Biochemist: The target is the PTS system mannose-specific EIIBCA component from the Terrabacteria group, possibly just one domain of it, and the binder is a 93-residue minibinder.

Target: MYIVGVTSCSTGIAHTYMAAEAIKKAAKKLGYKAKVETQGSIGIENKLSKTDIEGADLIIIATDVSMREPERFQGHKVFNCSTEKFIKNRDQALQEAIEFFS

Starting design: SEEEDEELLEEIIEDSMNLVRDVARRYIRRNPNVSDEDLLKYFYKLMKEFFYSYAYILYPDNPEFQRLVKEYFRKNRRDIVEWIKELIREIRQ

A model of the two together, with the target as the first chain:
């Protein structure tokens, strides 16, 4: 199973990276692959390609502000939540995303 | 309990250090001309934000633990700074 994600937050820089780490750790615990794009104060990192998005089994948008380049996801089913949802309880948040896509 | 608090604190420390390490590798590679002094200031601020955000988000109803996390950060400021300096040195090699 291949999970892709985007994280972004409005205040400071920490929530973006904390949510990205939470997604990756939750995926790793289940033996899933994950790639998470961060849109933080130092710009876009780990940017998702068209191939990444088209090949993903789950698409997670964990953002507190409008993400950059949202048109990449037009026509795709996405699980939308706040950064804090994954930071608070990463395993439960991932289970909810899995159920959303089932 | 004191043992439970120590385990929770160790998790916050480990997660924060891993995140700073990951961000630092990418930031330094993208900004090779930023001074070590400015890198230190940036990563110190980032480490503090991770410690405090983890404490408040994971334990919103435990102000005593939140204070313990903040006190640990303040008390260990020198060790944190030295860890960041070594990290910068390692990445630049």
């Amino acid at each position: 199973m291949y999970i892709v994600g985007v994280t972004s937050c409005s205040t400071g820089i920490a929530h973006t990276y904390m949510a990205a780490e939470a997604i990756k750790k939750a995926a790793k615990k289940l033996g899933y692959k994950a790639k998470v794009e961060t849109q933080g104060s130092i710009g876009i990192e780990n940017k998702l390609s068209k191939t990444d998005i088209e090949g993903a089994d789950l698409i997670i948008i964990a953002t507190d502000v409008s993400m950059r380049e949202p048109e990449r996801f037009q026509g795709h089913k996405v699980f939308n939540c706040s950064t804090e949802k994954f930071i608070k309880n990463r395993d439960q948040a991932l289970q909810e995303a899995i159920e959303f896509f089932s | 309990s004191e043992e439970e608090d120590e385990e929770l604190l160790e998790e916050i420390i480990e997660d924060s250090m891993n995140l700073v390490r990951d961000v630092a590798r990418r930031y330094i590679r993208r900004n090779p001309n930023v001074s070590d002094e400015d890198l230190l200031k940036y990563f110190y601020k980032l480490m503090k934000e991770f410690f405090y955000s983890y404490a408040y988000i994971l334990y919103p109803d435990n102000p005593e633990f939140q204070r313990l996390v903040k006190e640990y950060f303040r008390k260990n400021r020198r060790d944190i700074v030295e860890w960041i300096k070594e990290l910068i040195r390692e990445i630049r090699q």

How does the binder sit?

Structural biologist: Every structure and binding effect here is a prediction, not a measurement. Two binder helices meet the target. On the first, L19 and V23 lie against target Y17, with polar residues nearby. The second runs across target I13, A14 and M18, ending with binder I57 and L58 against target K88.

Biochemist: Binder D22 sits close to target E21. How does D22K alter the interaction?

Structural biologist: The predicted interaction is enhanced. K22 forms a salt bridge with target E21, so repulsion probably gives way to attraction. This design becomes the current lead.

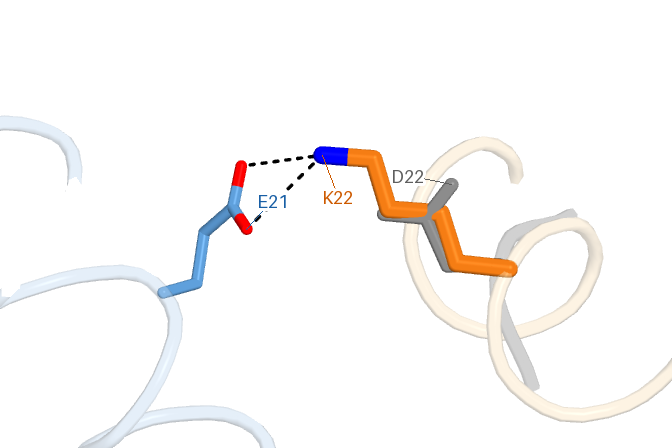
D22K beside target E21, with the old side chain gray, the new one orange and target residues blue. Only one of the repeated predictions is pictured each time, with dashes for its possible hydrogen bonds; the text counts only contacts that most of the models share.

Biochemist: Now L8R, R26Q, E49Q and F50I. L8 has no steady contact, R26 is near target K24, E49 touches target G12 and hydrogen-bonds to the I13 and A14 backbone, and F50 covers target A14, Y17 and M18. How does this compare with the current lead?

Structural biologist: It is predicted to bind better, and all four changes carry forward. Q26 hydrogen-bonds to target N46, Q49 keeps the old contacts, I50 touches only target M18, and R8 stays clear. Removing another like-charge pair may help, but no change is tested alone.

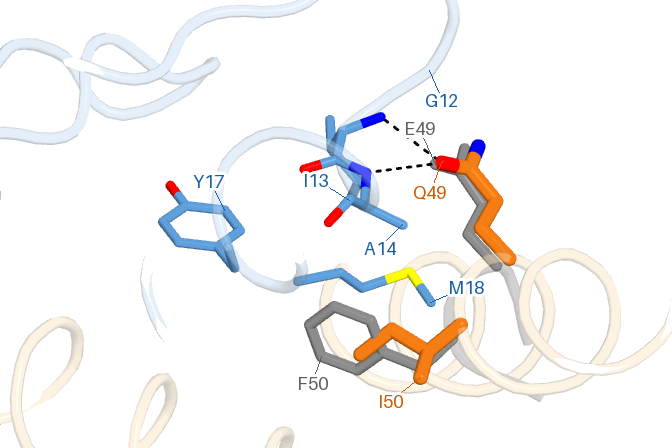
E49Q and F50I with target G12, I13, A14, Y17 and M18.

Biochemist: Do K22Q, R30Y, Y42W and I57V strengthen the hold? K22 and R30 pair with target E21 and E45, Y42 meets target I13 and S41, and I57 nestles among target H15, E84, I87 and K88.

Structural biologist: No, modelled binding gets much weaker. Q22 keeps a hydrogen bond to target E21, Y30 loses contact, and V57 no longer reaches target H15. W42 spreads over target I13, Y17 and I42, but that probably cannot offset the lost salt bridges and packing.

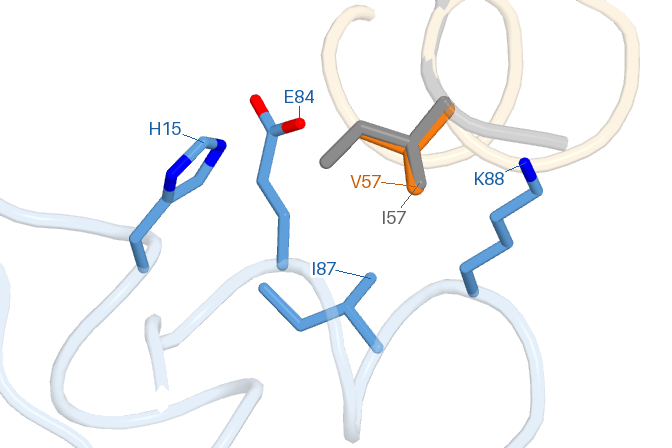
I57V with target H15, E84, I87 and K88.

Biochemist: Binder V23 rests on target Y17. Would V23F tighten or loosen the grip?

Structural biologist: It is expected to loosen it greatly. F23 adds contact with target I42, while binder Q49 slips off target G12. The ring may be too bulky to let the helices settle.

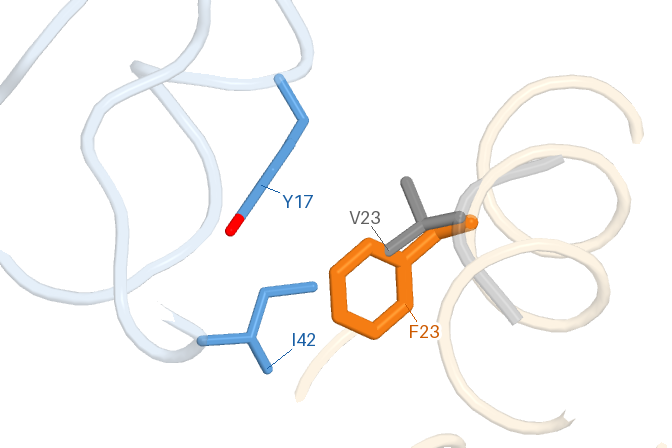
V23F with target Y17 and I42.

Biochemist: Binder I50 touches target M18. What does I50M do to the interaction?

Structural biologist: The computed interaction is essentially unaltered, so I50 stays. Methionine meets the same target residue, suggesting that either medium-sized hydrophobic side chain serves.

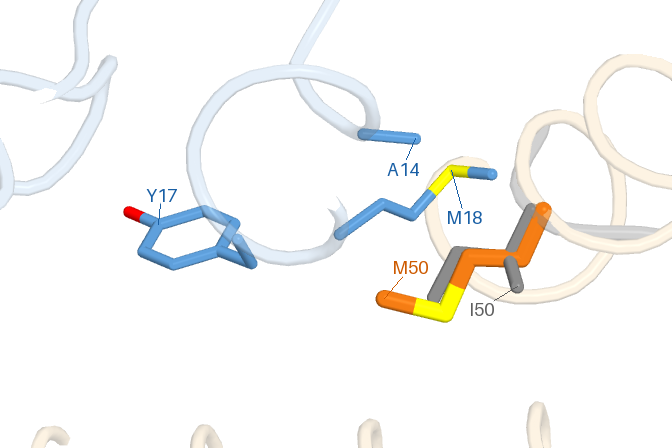
I50M with target A14, Y17 and M18.

Biochemist: Take Y27S, Q49Y and I57Y. Y27 lies on target I42, Q49 holds the target's G12 to A14 stretch, and I57 fills its niche by target H15. How does the binder compare afterward?

Structural biologist: It is predicted to bind far worse, with no reliable placement on the target. Tyrosines might crowd both sites while serine gives up packing, but there are no trustworthy contacts to check.

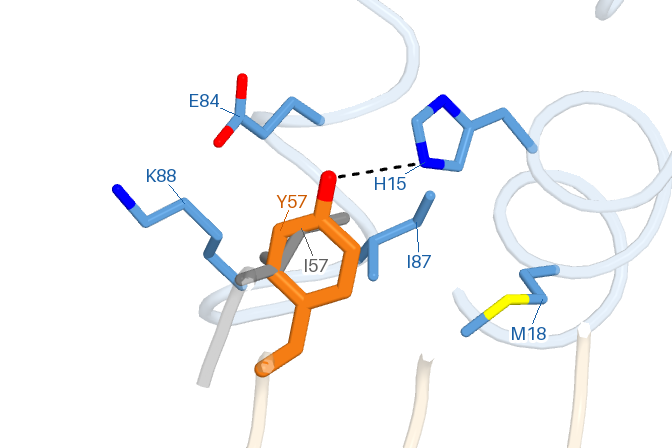
I57Y with target H15, M18, E84, I87 and K88.

Biochemist: Binder L19 lies against target Y17, M18 and E21. Does L19F strengthen binding?

Structural biologist: No, predicted binding falls sharply, and the binder's position becomes uncertain. Since this is the only change, I infer that the spot fits leucine closely and cannot take a rigid ring.

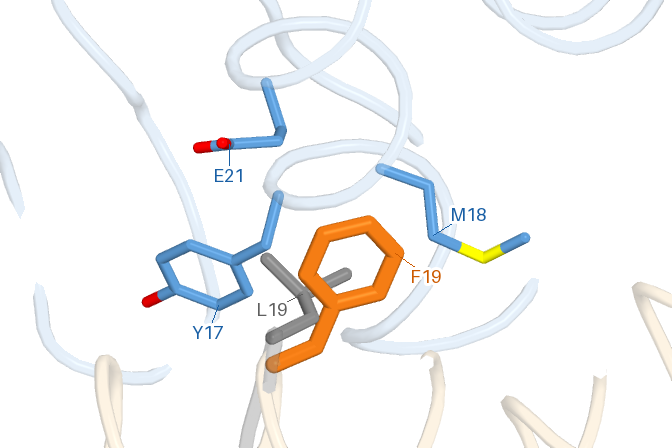
L19F with target Y17, M18 and E21.

Biochemist: Next are Y27F, S53Y and I57V. Y27 touches target I42, S53 touches target M18 and hydrogen-bonds to H15, and I57 also meets target H15. Tighter or looser?

Structural biologist: Much looser, by prediction, with no dependable arrangement. Tyrosine in place of a small interface serine could clash, though the other changes may contribute.

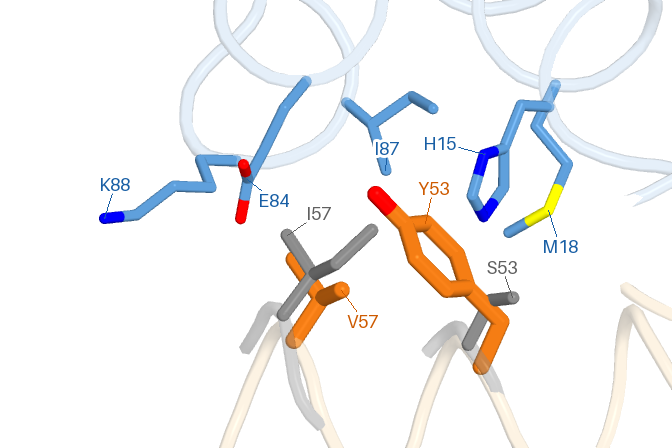
I57V and S53Y with target H15, M18, E84, I87 and K88.

Biochemist: How do Y42F, L46K, I57V and L58I affect the interaction? Y42 meets target I13 and S41, L46 covers target I13 and A14, and I57 and L58 both lean on target K88.

Structural biologist: The modelled interaction is greatly diminished, and no convincing complex emerges. Putting lysine's charge on a hydrophobic patch is one plausible cost among several.

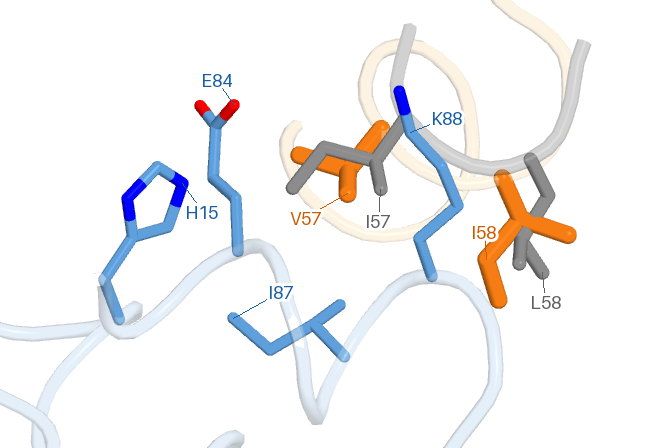
I57V and L58I with target H15, E84, I87 and K88.

Biochemist: Consider L19F, L46M, I50D and Y54F. L19, I50 and Y54 surround target M18, and L46 sits on target I13 and A14. Where does this stand against the current lead?

Structural biologist: It is expected to bind far worse, and its placement is unresolved. L19F does that much alone, so we learn little about the rest, though burying an aspartate is usually costly.

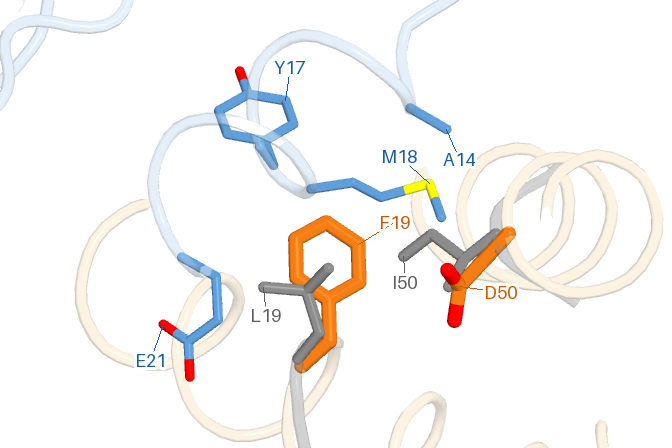
L19F and I50D, laid onto the earlier design's pose, with target A14, Y17, M18 and E21.

Biochemist: Do V23A, Q49D and I57Q improve the hold? V23 touches target Y17, Q49 bonds to the target backbone, and I57 packs by target I87 and its neighbours.

Structural biologist: No, computed binding is much weaker, without a credible docking position. Alanine and glutamine offer less hydrophobic surface, and aspartate may be too short for those bonds, but these are guesses.

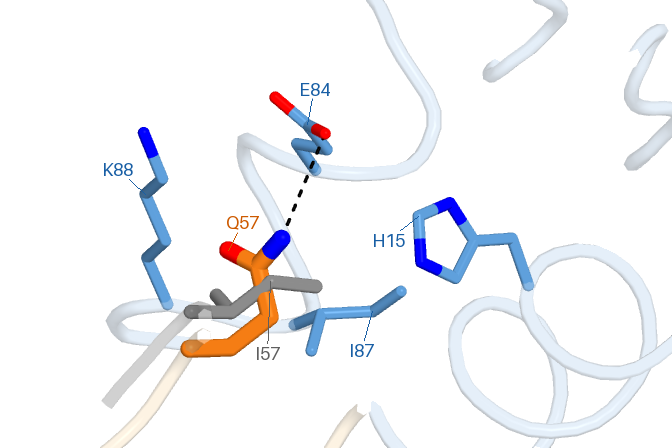
I57Q with target H15, E84, I87 and K88.

Biochemist: What would L46Y, Q49V, Y54W and L58W do to the grip? L46 and Q49 meet target I13 and A14, Y54 meets target M18, and L58 meets target K88.

Structural biologist: They are predicted to loosen it drastically, and the fit cannot be trusted. The larger rings may overfill the interface, and valine's side chain cannot hydrogen-bond.

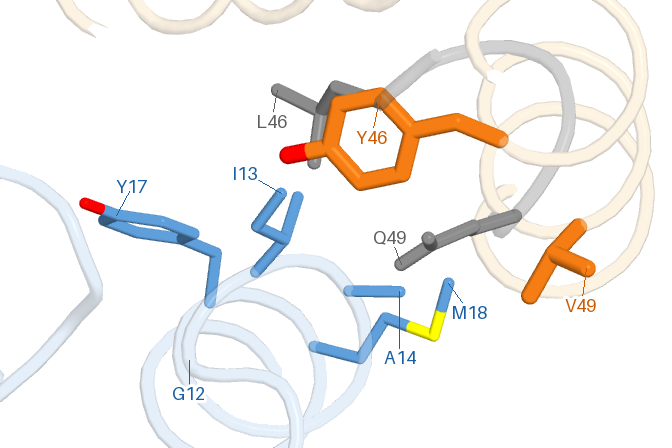
L46Y and Q49V with target G12, I13, A14, Y17 and M18.

Biochemist: How do N18D, Y27Q and L39H alter the interaction? Of those binder residues only Y27 has a steady contact, with target I42.

Structural biologist: The predicted interaction is enhanced, making this the current lead. Q27 still touches target I42 and adds a hydrogen bond to target Y17. That may explain the gain, although D18 and H39 could act without steady contacts.

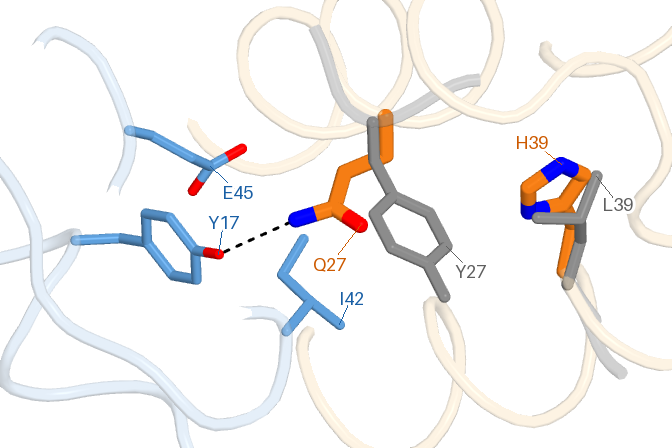
Y27Q and L39H with target Y17, I42 and E45.

Biochemist: Then come L19M, Q27N, I50M and I57T. L19 and I50 share target M18, Q27 bonds to target Y17, and I57 occupies its usual niche. How does the binder compare?

Structural biologist: It is modelled as binding far worse. M19 loses target M18, N27 loses the hydrogen bond, and T57 keeps only target I87 and K88. M50 holds its contact and makes little difference alone, so the other changes look likelier causes.

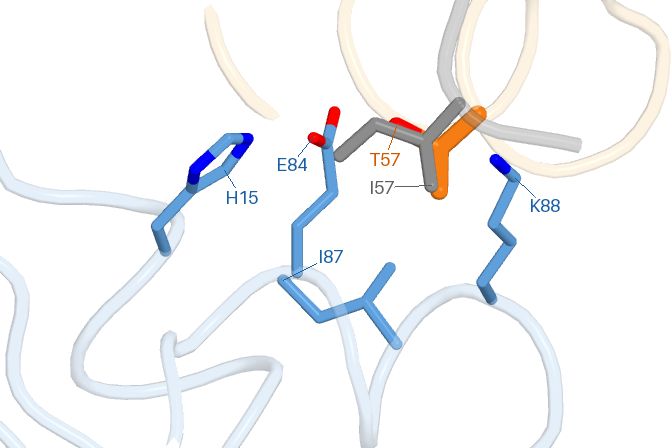
I57T with target H15, E84, I87 and K88.

Biochemist: Do D18E, K22H, Q27Y and Y42A strengthen binding? D18 has no steady partner, K22 pairs with target E21, Q27 meets target Y17 and I42, and Y42 covers target I13.

Structural biologist: No, expected binding drops steeply. E18 gains a salt bridge to target K25, but H22 merely grazes target K24, Y27 lacks the hydrogen bond, and A42 loses contact. Those losses probably outweigh the new pairing.

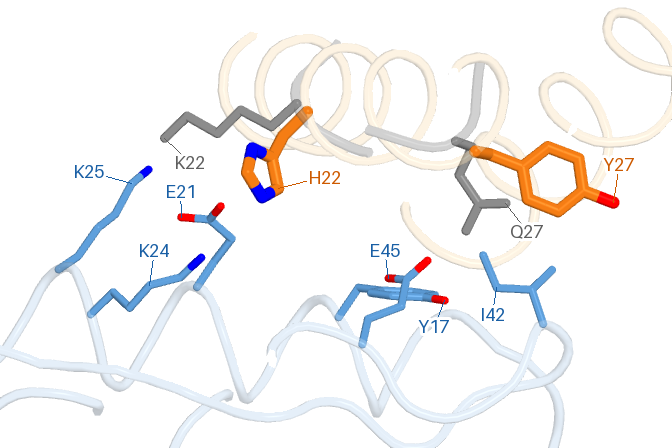
Q27Y and K22H with target Y17, E21, K24, K25, I42 and E45.

Biochemist: Would V23I, Q27W, R30F and I50F tighten or loosen things? V23 and Q27 contact target Y17, R30 bonds to target E45 and the I44 backbone, and I50 touches target M18.

Structural biologist: Loosen them considerably, according to the prediction. I23 keeps target Y17 and F50 regains target A14 and Y17, but W27 only packs against target I42, and F30 touches nothing steadily. The lost polar bonds may matter, as may crowding, since binder L19 and L46 also shed contacts.

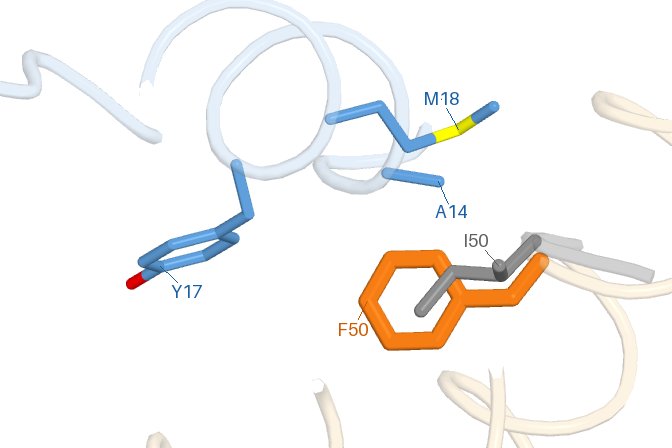
I50F with target A14, Y17 and M18.

Biochemist: Binder L58 leans on target K88. How does L58M affect the interaction?

Structural biologist: The computed interaction is diminished. M58 only brushes target I87 and K88, so branched leucine seems to sit better against the lysine's hydrocarbon stem.

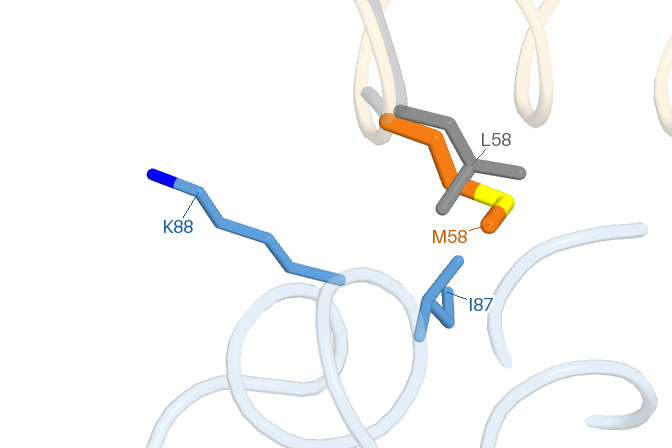
L58M with target I87 and K88.

Biochemist: Now V20I, Y42F, K45D and F51M. Only Y42 has a steady target contact, with I13. How does this design compare with the current lead?

Structural biologist: It is predicted to bind better, and all four changes are kept. F42 still covers target I13, and the other three stay clear. Binder Q26 gains a hydrogen bond to target E45, while Q49 trades its backbone bonds and G12 contact for packing on target A14. The contacts do not clearly explain the gain.

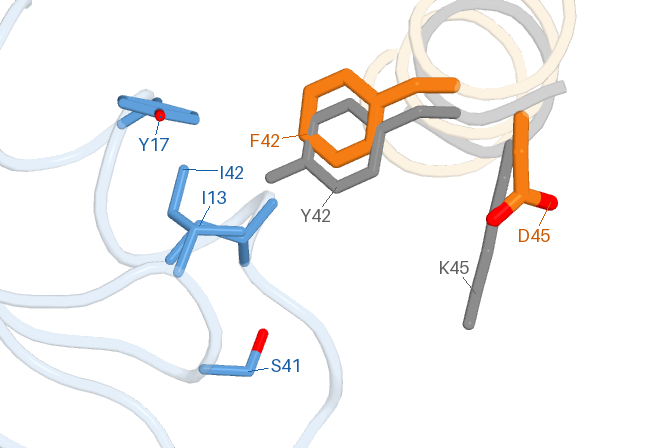
Y42F and K45D with target I13, Y17, S41 and I42.

Biochemist: Which design is best overall?

Structural biologist: That last one, with a confidently modelled interface and far better predicted binding than the start.

Final design: SEEEDEERLEEIIEDSMDLIRKVARQQIRRNPNVSDEDHLKFFYDLMKQIMYSYAYILYPDNPEFQRLVKEYFRKNRRDIVEWIKELIREIRQ

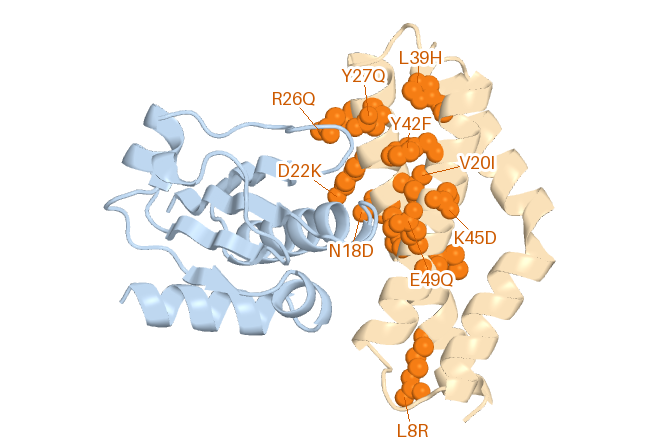
The final complex, with the target pale blue, the binder pale orange and side chains that differ from the start as orange spheres.

Biochemist: So what does this target want from a binder?

Structural biologist: The predictions favor a closely fitted hydrophobic centre. Binder L19, V23, F42, L46, I50 and Y54 cover target I13, A14, Y17 and M18, with methionine also tolerated at binder position 50. Small S53 bonds to target H15, while I57 and L58 pack by target K88. Every design replacing I57 fares much worse, though always with other changes alongside.

At the rim, they favor a positive charge at binder position 22 facing target E21. The best design also has glutamines at 26 and 27 bonding to target N46, E45 and Y17, and retains R30 against target E45. They argue against like charges facing each other, phenylalanine at binder position 19 or 23, and methionine at 58, and less firmly against bulky rings or charges added to the hydrophobic centre.